Seminar: redesigning a small helical binder, one swap at a time

The target is acyl-homoserine-lactone synthase from Halomonadaceae, and the chain shown may be only one domain of it.
Target sequence: MKKMNHGLTTKVVVYDDLSDSKEREIYTVRKEAFVDRRGWDIPTYDGGAWERDQYDDSSSMYIVVETEEHIQGCVRVRPSLIPNVTRGIVSELSLQEDYFLAKVGNGQVWEASRFALKTTRNSSFVRVDGVDIRTVLLFGEMLNLALQNNTSCYEVIVDGLMKKVLSRAKWDLDIVHKGRGSKNESVYYGLLGCSENQYKKMKLLIDKAFGLLV
Starting binder, our first baseline: MKNFSKEERKEIKKILRKKLKKFMKENSSNDEDSIQLRKMMLRMFFLVMNALNGEGEDGDDEDDEFLLLYIKLQ

Modelled complex:
């Protein structure tokens, strides 16, 4: 076995290295997932065939899971410089710095957004513990990339569906604020820890998923 | 944060909300620096509010207006 089972592989691509066709494919996957399937109100969406915003720029990296022919899922990740300024403000307000450090860790913080799977009509990908194999592979590569970059956590805004998916994948969301979106849906701002142990758990889930594809 | 009484935490939260509202009004331009600054302050606000809540995971419902602002900036 030289590639992921059934031709699925993961790849990390910096925005500036995206071909035009791959870039459009990512935006199409996002539009179909967020607008068509989920019905999200995205303030930057213009009604067209693609979902993109101002943060699709040179600061972004894209993790994709793909077959030889098509992107099957993606997530956008970007560095966050917020932890250093937040630590300064926490200290100025005489708040406990130990709480902040325990929350976000000593490494970098990155943001992850625009997690999307390609819509399929007639077939579904293998699920492991209730999680689509494409999602497990994307989470695994997020964790692999975080370990390579000394990233302590990803900050995310997710809905209830993604919160459940994270729980099933055993990637515990440390909820900072639970609130309501513009349509009164549950929305969570939280942190995803990126430890060696978390990566090992995700690798076990990936290995289990490969066993199901035999 | 464990050293603040419940009433002291309420008062600190009120002050932080007022300061955040003022900051957002004063930094409302659409240039990239102002947008990044507003995003940074909203993130900080939620982390500080979470620290004030101690072991509670949920935020206060009245802070949902700030979550909506944060979502719009994403």
Everything I say about structure or binding is a computed estimate from modelled complexes; none of it has been tested at the bench.

1. The first variant was a single swap, L to F at position 67, in the binder's third helix. Against the baseline, it was predicted to leave a far better binder. L67 had packed against the target's H177, G179 and V187. F67 kept all of those and added Y189, while the neighbouring binder residue I71 picked up V187. A likely reason is size: the larger aromatic ring covers more of this greasy, partly aromatic patch. F67 went into the baseline.

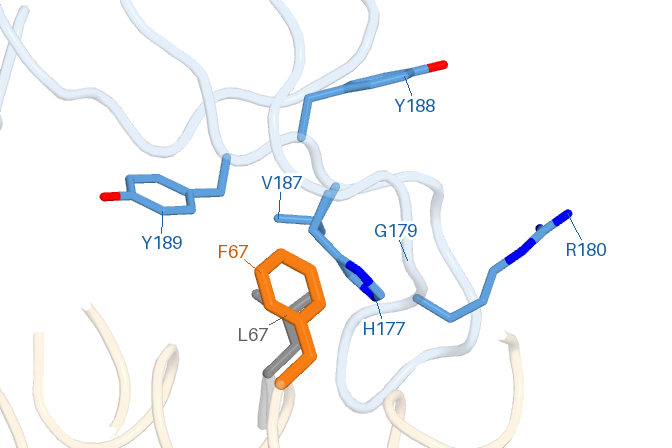
The L67F swap, with the old side chain in gray, the new one in orange and the target's H177, G179, R180, V187, Y188 and Y189 in blue. Only one of the repeated predictions is pictured each time, with dashes for its possible hydrogen bonds; the discussion ignores those that don't recur across predictions.

2. Next came two swaps in helix 2: M to L at position 44 and N to D at position 50. On predicted binding, variant versus baseline, the advantage went to the variant. L44 kept M44's packing on the target's T86 and I89 and added V85. N50 had hydrogen-bonded to K103 and to the backbone of V176; D50 instead formed a salt bridge with K103 and a hydrogen bond to Y99, still packing on V176. A negative charge plausibly suits K103 better than a neutral amide, but the swaps came together, so neither earns the credit alone. Both were kept.

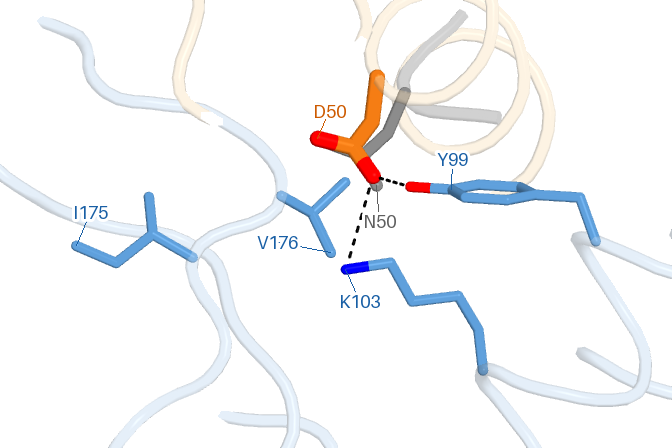
The N50D swap beside the target's Y99, K103, I175 and V176.

3. Then G to E at position 59, in the loop before helix 3. Versus the new baseline, this variant was probably the weaker binder, according to the prediction. G59 had no steady contact with the target. E59 packed on H177 and K178 and hydrogen-bonded to the backbone of K178. Those look like gains, so the contacts don't explain the loss. The glycine stayed.

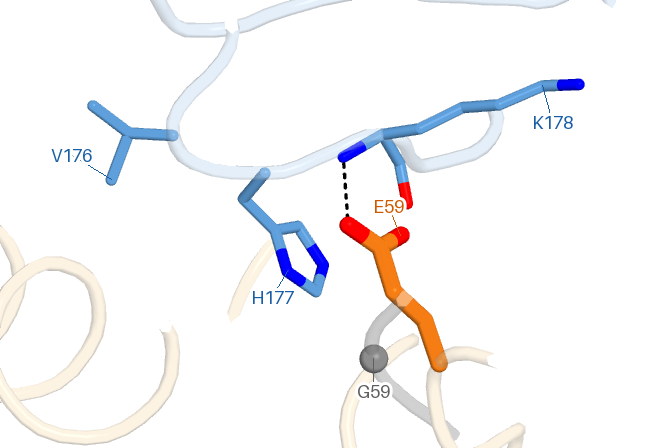
The G59E swap beside the target's V176, H177 and K178.

4. K to R at position 39, in helix 2, was tried alone. Versus the baseline, it was predicted to bind worse. K39 had only brushed the target's Y55 and E111. R39 packed on Y55 and formed a salt bridge with E111, but it also came near R78, another positive charge. The binder's M40 lost its packing on V85. On paper the arginine did more than the lysine, and the contacts don't settle why it ranked lower. K39 stayed.

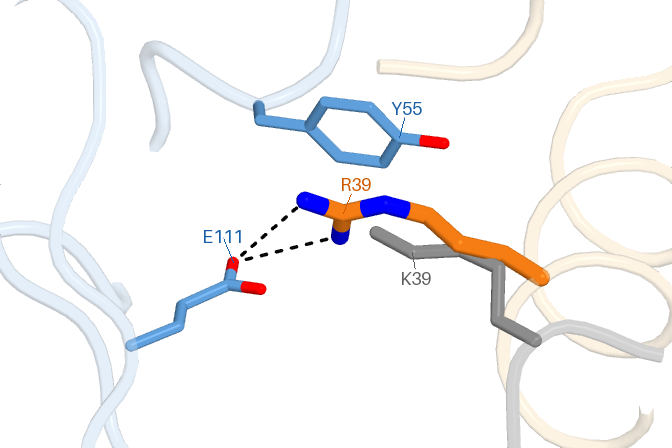
The K39R swap beside the target's Y55 and E111.

5. The next variant combined three helix 2 swaps: K to R at position 39, R to Y at position 43, and A to V at position 51. The predicted binding call was a loss, and a large one. In the baseline, R43 made salt bridges with the target's E111 and E155 and packed on I82, while A51 packed on Y99. With the swaps in, the model could not settle on a reliable placement, so there are no new contacts to read. Tyrosine carries no charge to pair with those two acids, which may have contributed, but the three swaps can't be separated. The baseline was unchanged.

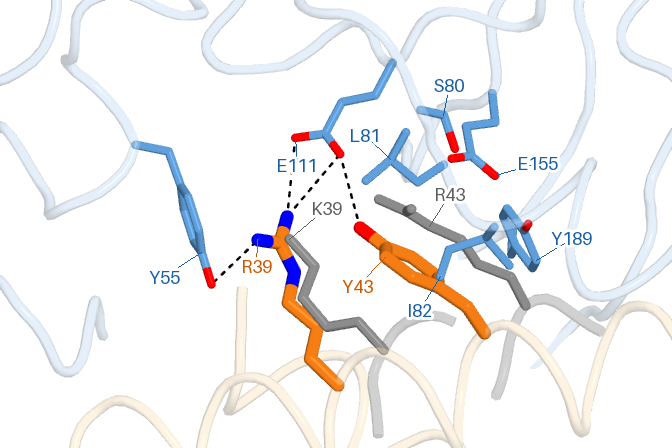
The R43Y and K39R swaps beside the target's Y55, S80, L81, I82, E111, E155 and Y189.

6. Now K to R at position 39 together with G to E at position 59. If this pair had gone ahead, the baseline would still have been the better binder, by prediction. R39 again packed on Y55, bridged to E111 and sat near the target's R78. E59 packed on H177, this time without the hydrogen bond to K178's backbone. Each swap had already ranked lower alone, and pairing them brought no rescue. Neither was carried forward.

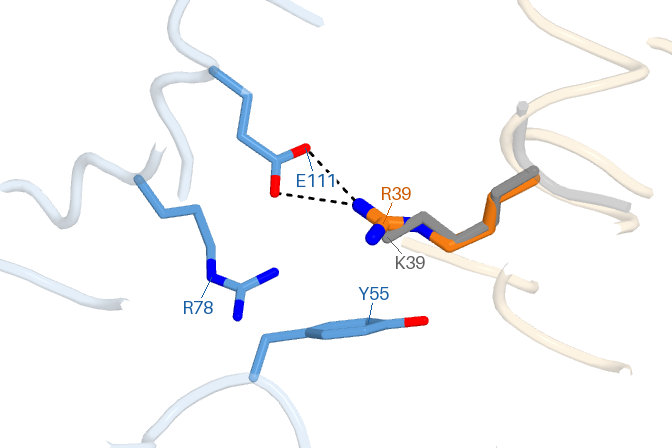
The K39R swap beside the target's Y55, R78 and E111.

7. A to Y at position 51, in helix 2, was paired with L to M at position 73, near the end of helix 3. Against the baseline, the pair was predicted to leave a far poorer binder. A51 had packed on the target's Y99, and L73 had only skimmed Y55. The variant had no dependable modelled pose, so its contacts can't be compared. One inference is that tyrosine was simply too bulky where alanine had fitted, though L73M is tangled up in the result. Both original residues stayed.

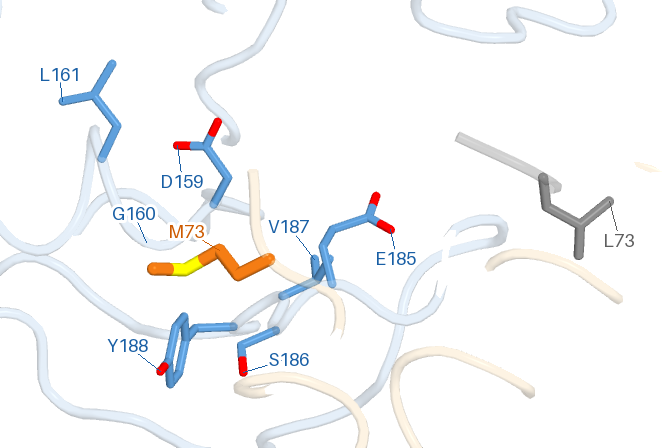
The L73M swap, with the variant laid onto the earlier design's pose, beside the target's D159, G160, L161, E185, S186, V187 and Y188.

8. Two neighbours in helix 2 changed next: L to I at position 47 and V to Q at position 48. On predicted binding, variant versus baseline, the advantage was the baseline's. I47 kept the target's F100 but traded V176 for K103 and V104. Q48 kept L95 and lost F100. Elsewhere, D50 lost its hydrogen bond to Y99. Glutamine's polar side chain is probably a poorer match for F100 than valine's, but the swaps were not tested apart. L47 and V48 remained.

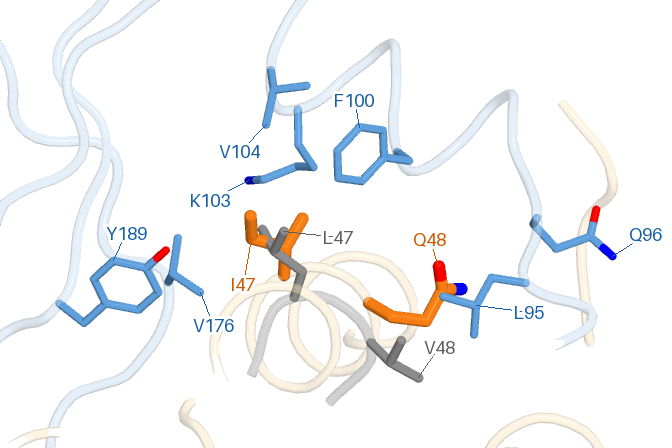
The L47I and V48Q swaps beside the target's L95, Q96, F100, K103, V104, V176 and Y189.

9. This variant carried three swaps: D to E at position 58, in the loop, and L to K at position 68 and Y to L at position 70, both in helix 3. Versus the baseline, it was probably the stronger binder, in the model's estimate. Position 58 made no steady contact before or after. K68 packed on the target's R180 where L68 had packed on G181. Y70 had hydrogen-bonded to E155 and packed on I157 and Y189; L70 kept only I157. Away from the swaps, the binder's F4 gained L95 and E32 gained Q54, while A51 lost Y99. The local contacts don't explain the improvement, and it can't be assigned to one swap. All three joined the baseline.

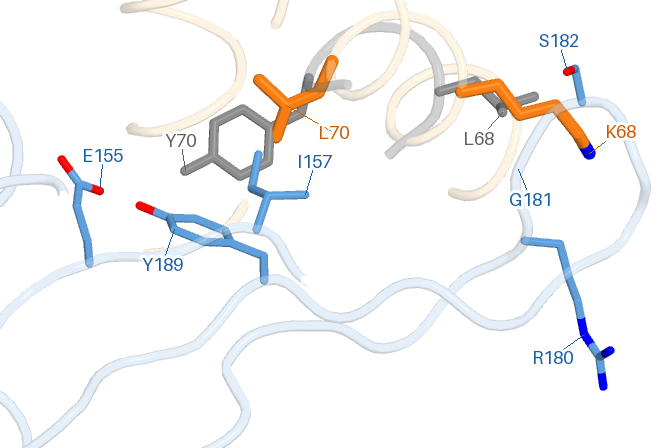
The Y70L and L68K swaps beside the target's E155, I157, R180, G181, S182 and Y189.

10. K to R at position 39 came back, alone, on the new baseline. Versus that baseline, it was again predicted to bind worse. Both residues packed on the target's Y55, and R39 added a salt bridge with E111. This time no clash with R78 showed up, so that earlier proximity can't be the whole story. The binder's L47 did lose packing on P83 and T86. The reason stays open, and K39 stayed in place.

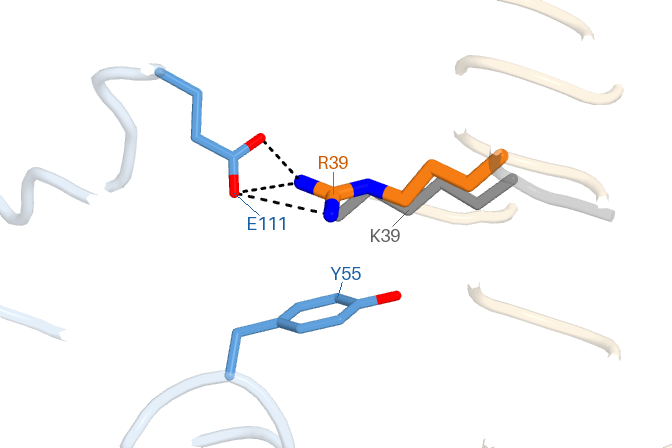
The K39R swap on the newer baseline, beside the target's Y55 and E111.

11. D to N at position 50 was joined by L to E at position 69, in helix 3. The predicted binding call was a loss. D50 had held a salt bridge with the target's K103. N50 kept the hydrogen bond to Y99 and gained one to V176's backbone, but its contact with K103 was gone. Position 69 touched nothing steadily in either version. Losing the charge opposite K103 is a reasonable suspect, with L69E as a confounder. D50 and L69 were retained.

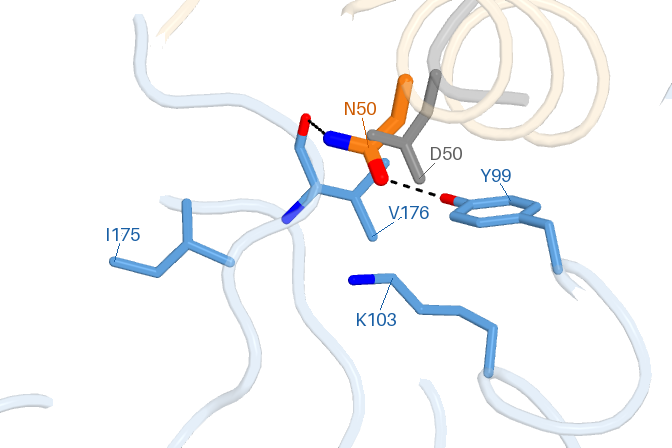
The D50N swap beside the target's Y99, K103, I175 and V176.

12. F to Q at position 67, in helix 3, was paired with Q to E at position 74, in the tail. If this variant had gone ahead, the baseline would have been by far the better binder, by prediction. F67 had packed on the target's H177, G179, V187, Y188 and Y189. Q67 kept H177 and G179 and hydrogen-bonded to V187's backbone, but lost both tyrosines. E74 still packed on I157, now with its negative charge near E111. A small polar side chain probably can't replace an aromatic ring here, though Q74E may share the blame. F67 and Q74 stayed.

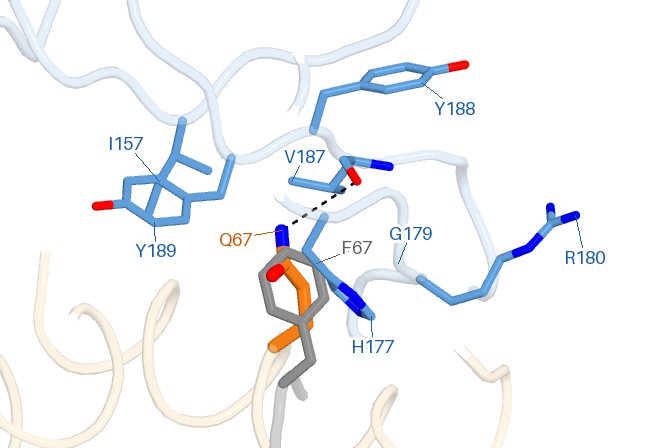
The F67Q swap beside the target's I157, H177, G179, R180, V187, Y188 and Y189.

13. K to S at position 39 went in with G to R at position 54, in the loop after helix 2. Against the baseline, the pair was predicted to leave a far poorer binder. The whole binder shifted on the target. S39 lost Y55, packing on N149 instead, with a backbone hydrogen bond to Q108. R54 packed on Y55, bridged to D57 and hydrogen-bonded to the backbone of the target's Q54. Serine is probably too short to do the lysine's job, but the shift and the second swap blur the cause. Neither was adopted.

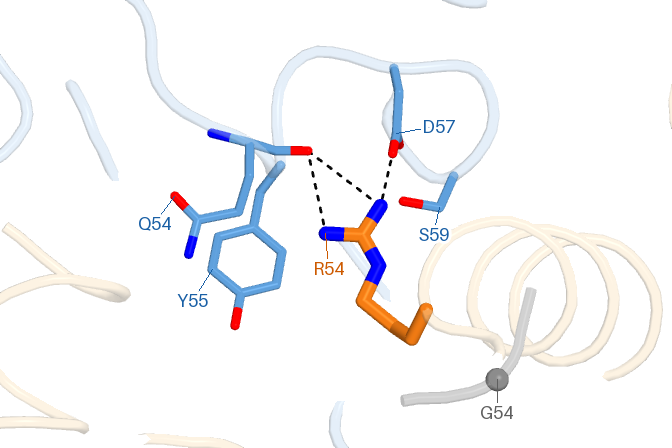
The G54R swap, with the old binder laid onto the new pose, beside the target's Q54, Y55, D57 and S59.

14. G to E at position 59 was retried alone on the current baseline. On predicted binding, the advantage again went to the baseline. G59 had grazed the target's H177; E59 packed on it properly. Elsewhere, L16 gained L93 and K19 gained a salt bridge with E92, while L47 lost P83 and T86. Added contacts once more failed to bring a better ranking, for no reason the contacts reveal. G59 stayed.

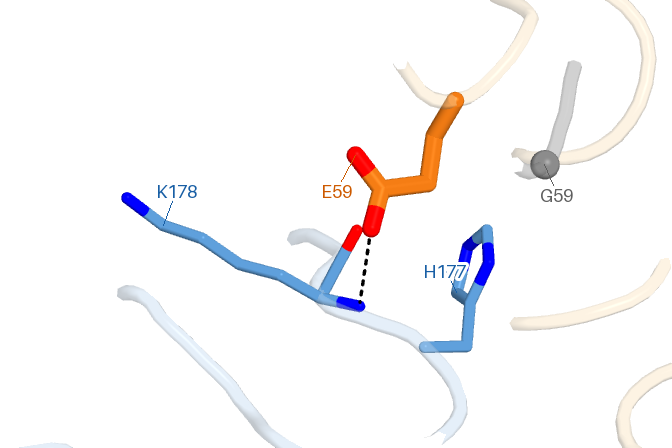
The G59E swap on the newer baseline, beside the target's H177 and K178.

15. L to F at position 52, at the end of helix 2, came with K to G at position 72, in helix 3. Versus the baseline, this variant was probably much the weaker binder, as modelled. L52's backbone had hydrogen-bonded to the target's Q96; F52 merely grazed L93. Position 72 hardly met P43 either way. Further off, F4 lost L95, E32 lost Q54 and K39 lost Y55. The damage was spread out, and the two swaps can't be told apart. Both were dropped.

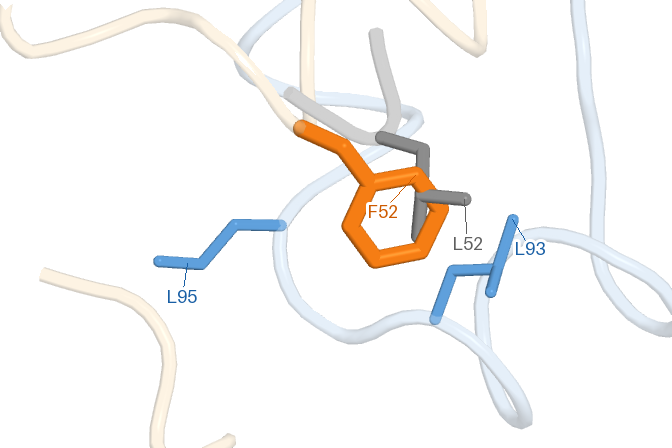
The L52F swap beside the target's L93 and L95.

16. E to K at position 26, in helix 1, was a single swap away from the interface. Versus the baseline, it was predicted to bind worse. Neither residue had a steady contact with the target, and no other contact changed. The contacts offer no explanation. E26 stayed.

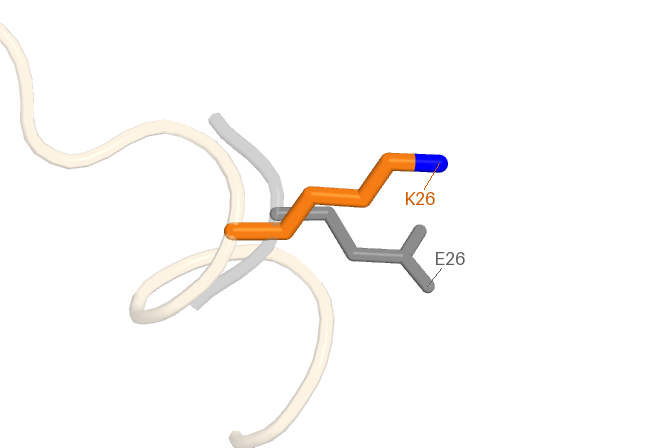
The E26K swap, with no target residue close enough to be drawn.

17. L to Q at position 44, in helix 2, was combined with G to L at position 54, in the loop. The predicted binding call was a loss. L44 had packed on the target's I82, T86 and I89; Q44 held only T86. L54 found no steady contact. The pose shifted, leaving D50 near the target's D174, a like charge. A polar glutamine is probably a poor fit for that hydrophobic pocket, though G54L and the shift cloud the reading. L44 and G54 were kept.

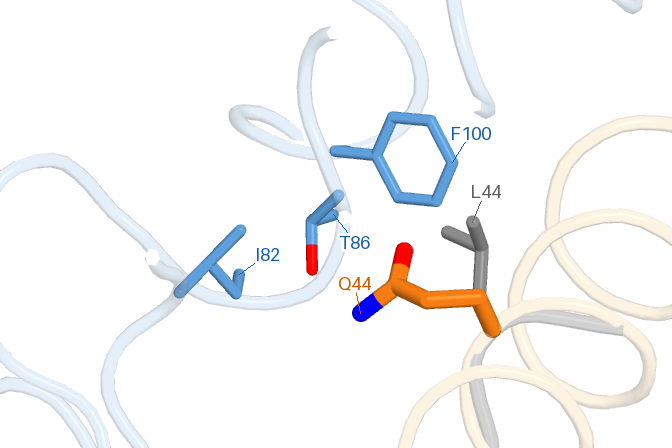
The L44Q swap, with the old binder laid onto the new pose, beside the target's I82, T86 and F100.

18. Q to D at position 36, in helix 2, was paired with E to P at position 55, in the loop. If this variant went ahead, the baseline would be outperformed, by prediction. Q36 had barely met the target's Y55; D36 packed on it and hydrogen-bonded to it. P55 packed on Y99, as E55 had. E32 also gained a backbone hydrogen bond to the target's Q54. The firmer hold on Y55 is a plausible contributor, but the swaps weren't separated. Both were carried forward.

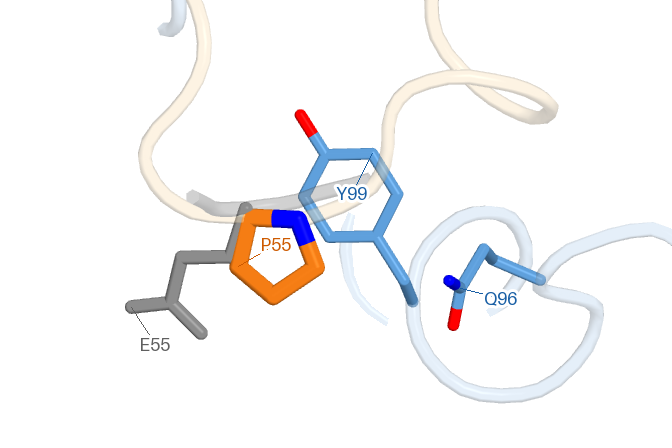
The E55P swap beside the target's Q96 and Y99.

That last variant was the best of the series, and it was predicted to bind far better than the starting design. It carries Q36D, M44L, N50D, E55P, D58E, L67F, L68K and Y70L.
Final binder: MKNFSKEERKEIKKILRKKLKKFMKENSSNDEDSIDLRKMMLRLFFLVMDALNGPGEEGDDEDDEFFKLLIKLQ

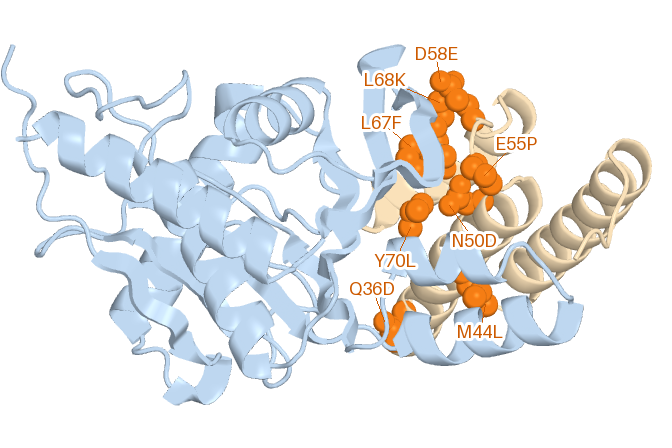
The whole final complex, with the target in pale blue, the binder in pale orange and the side chains that differ from the start as orange spheres.

So what does this target want from a binder, as far as the predictions go? They favor a large aromatic at position 67, against H177, V187 and the tyrosines: F beat L on its own, and Q, in a pair, fell far behind. They favor a hydrophobic residue at 44, over T86 and I89, and an acid at 50, facing K103, though both lessons rest on paired swaps. L47 and V48 are best left hydrophobic, on similar paired evidence.

At 39, keep lysine: arginine ranked lower even alone, despite its salt bridge with E111. R43 is worth keeping for its salt bridges with E111 and E155, though it was never tested alone. D36 with P55, and E58 with K68 and L70, are favored as sets only.

What to avoid: glutamate at 59, which lost every time, and K at 26. Larger residues at 51 appeared only in combinations that lost badly, so alanine is the safer choice. And be wary of counting contacts: several variants gained them and were still predicted to bind worse.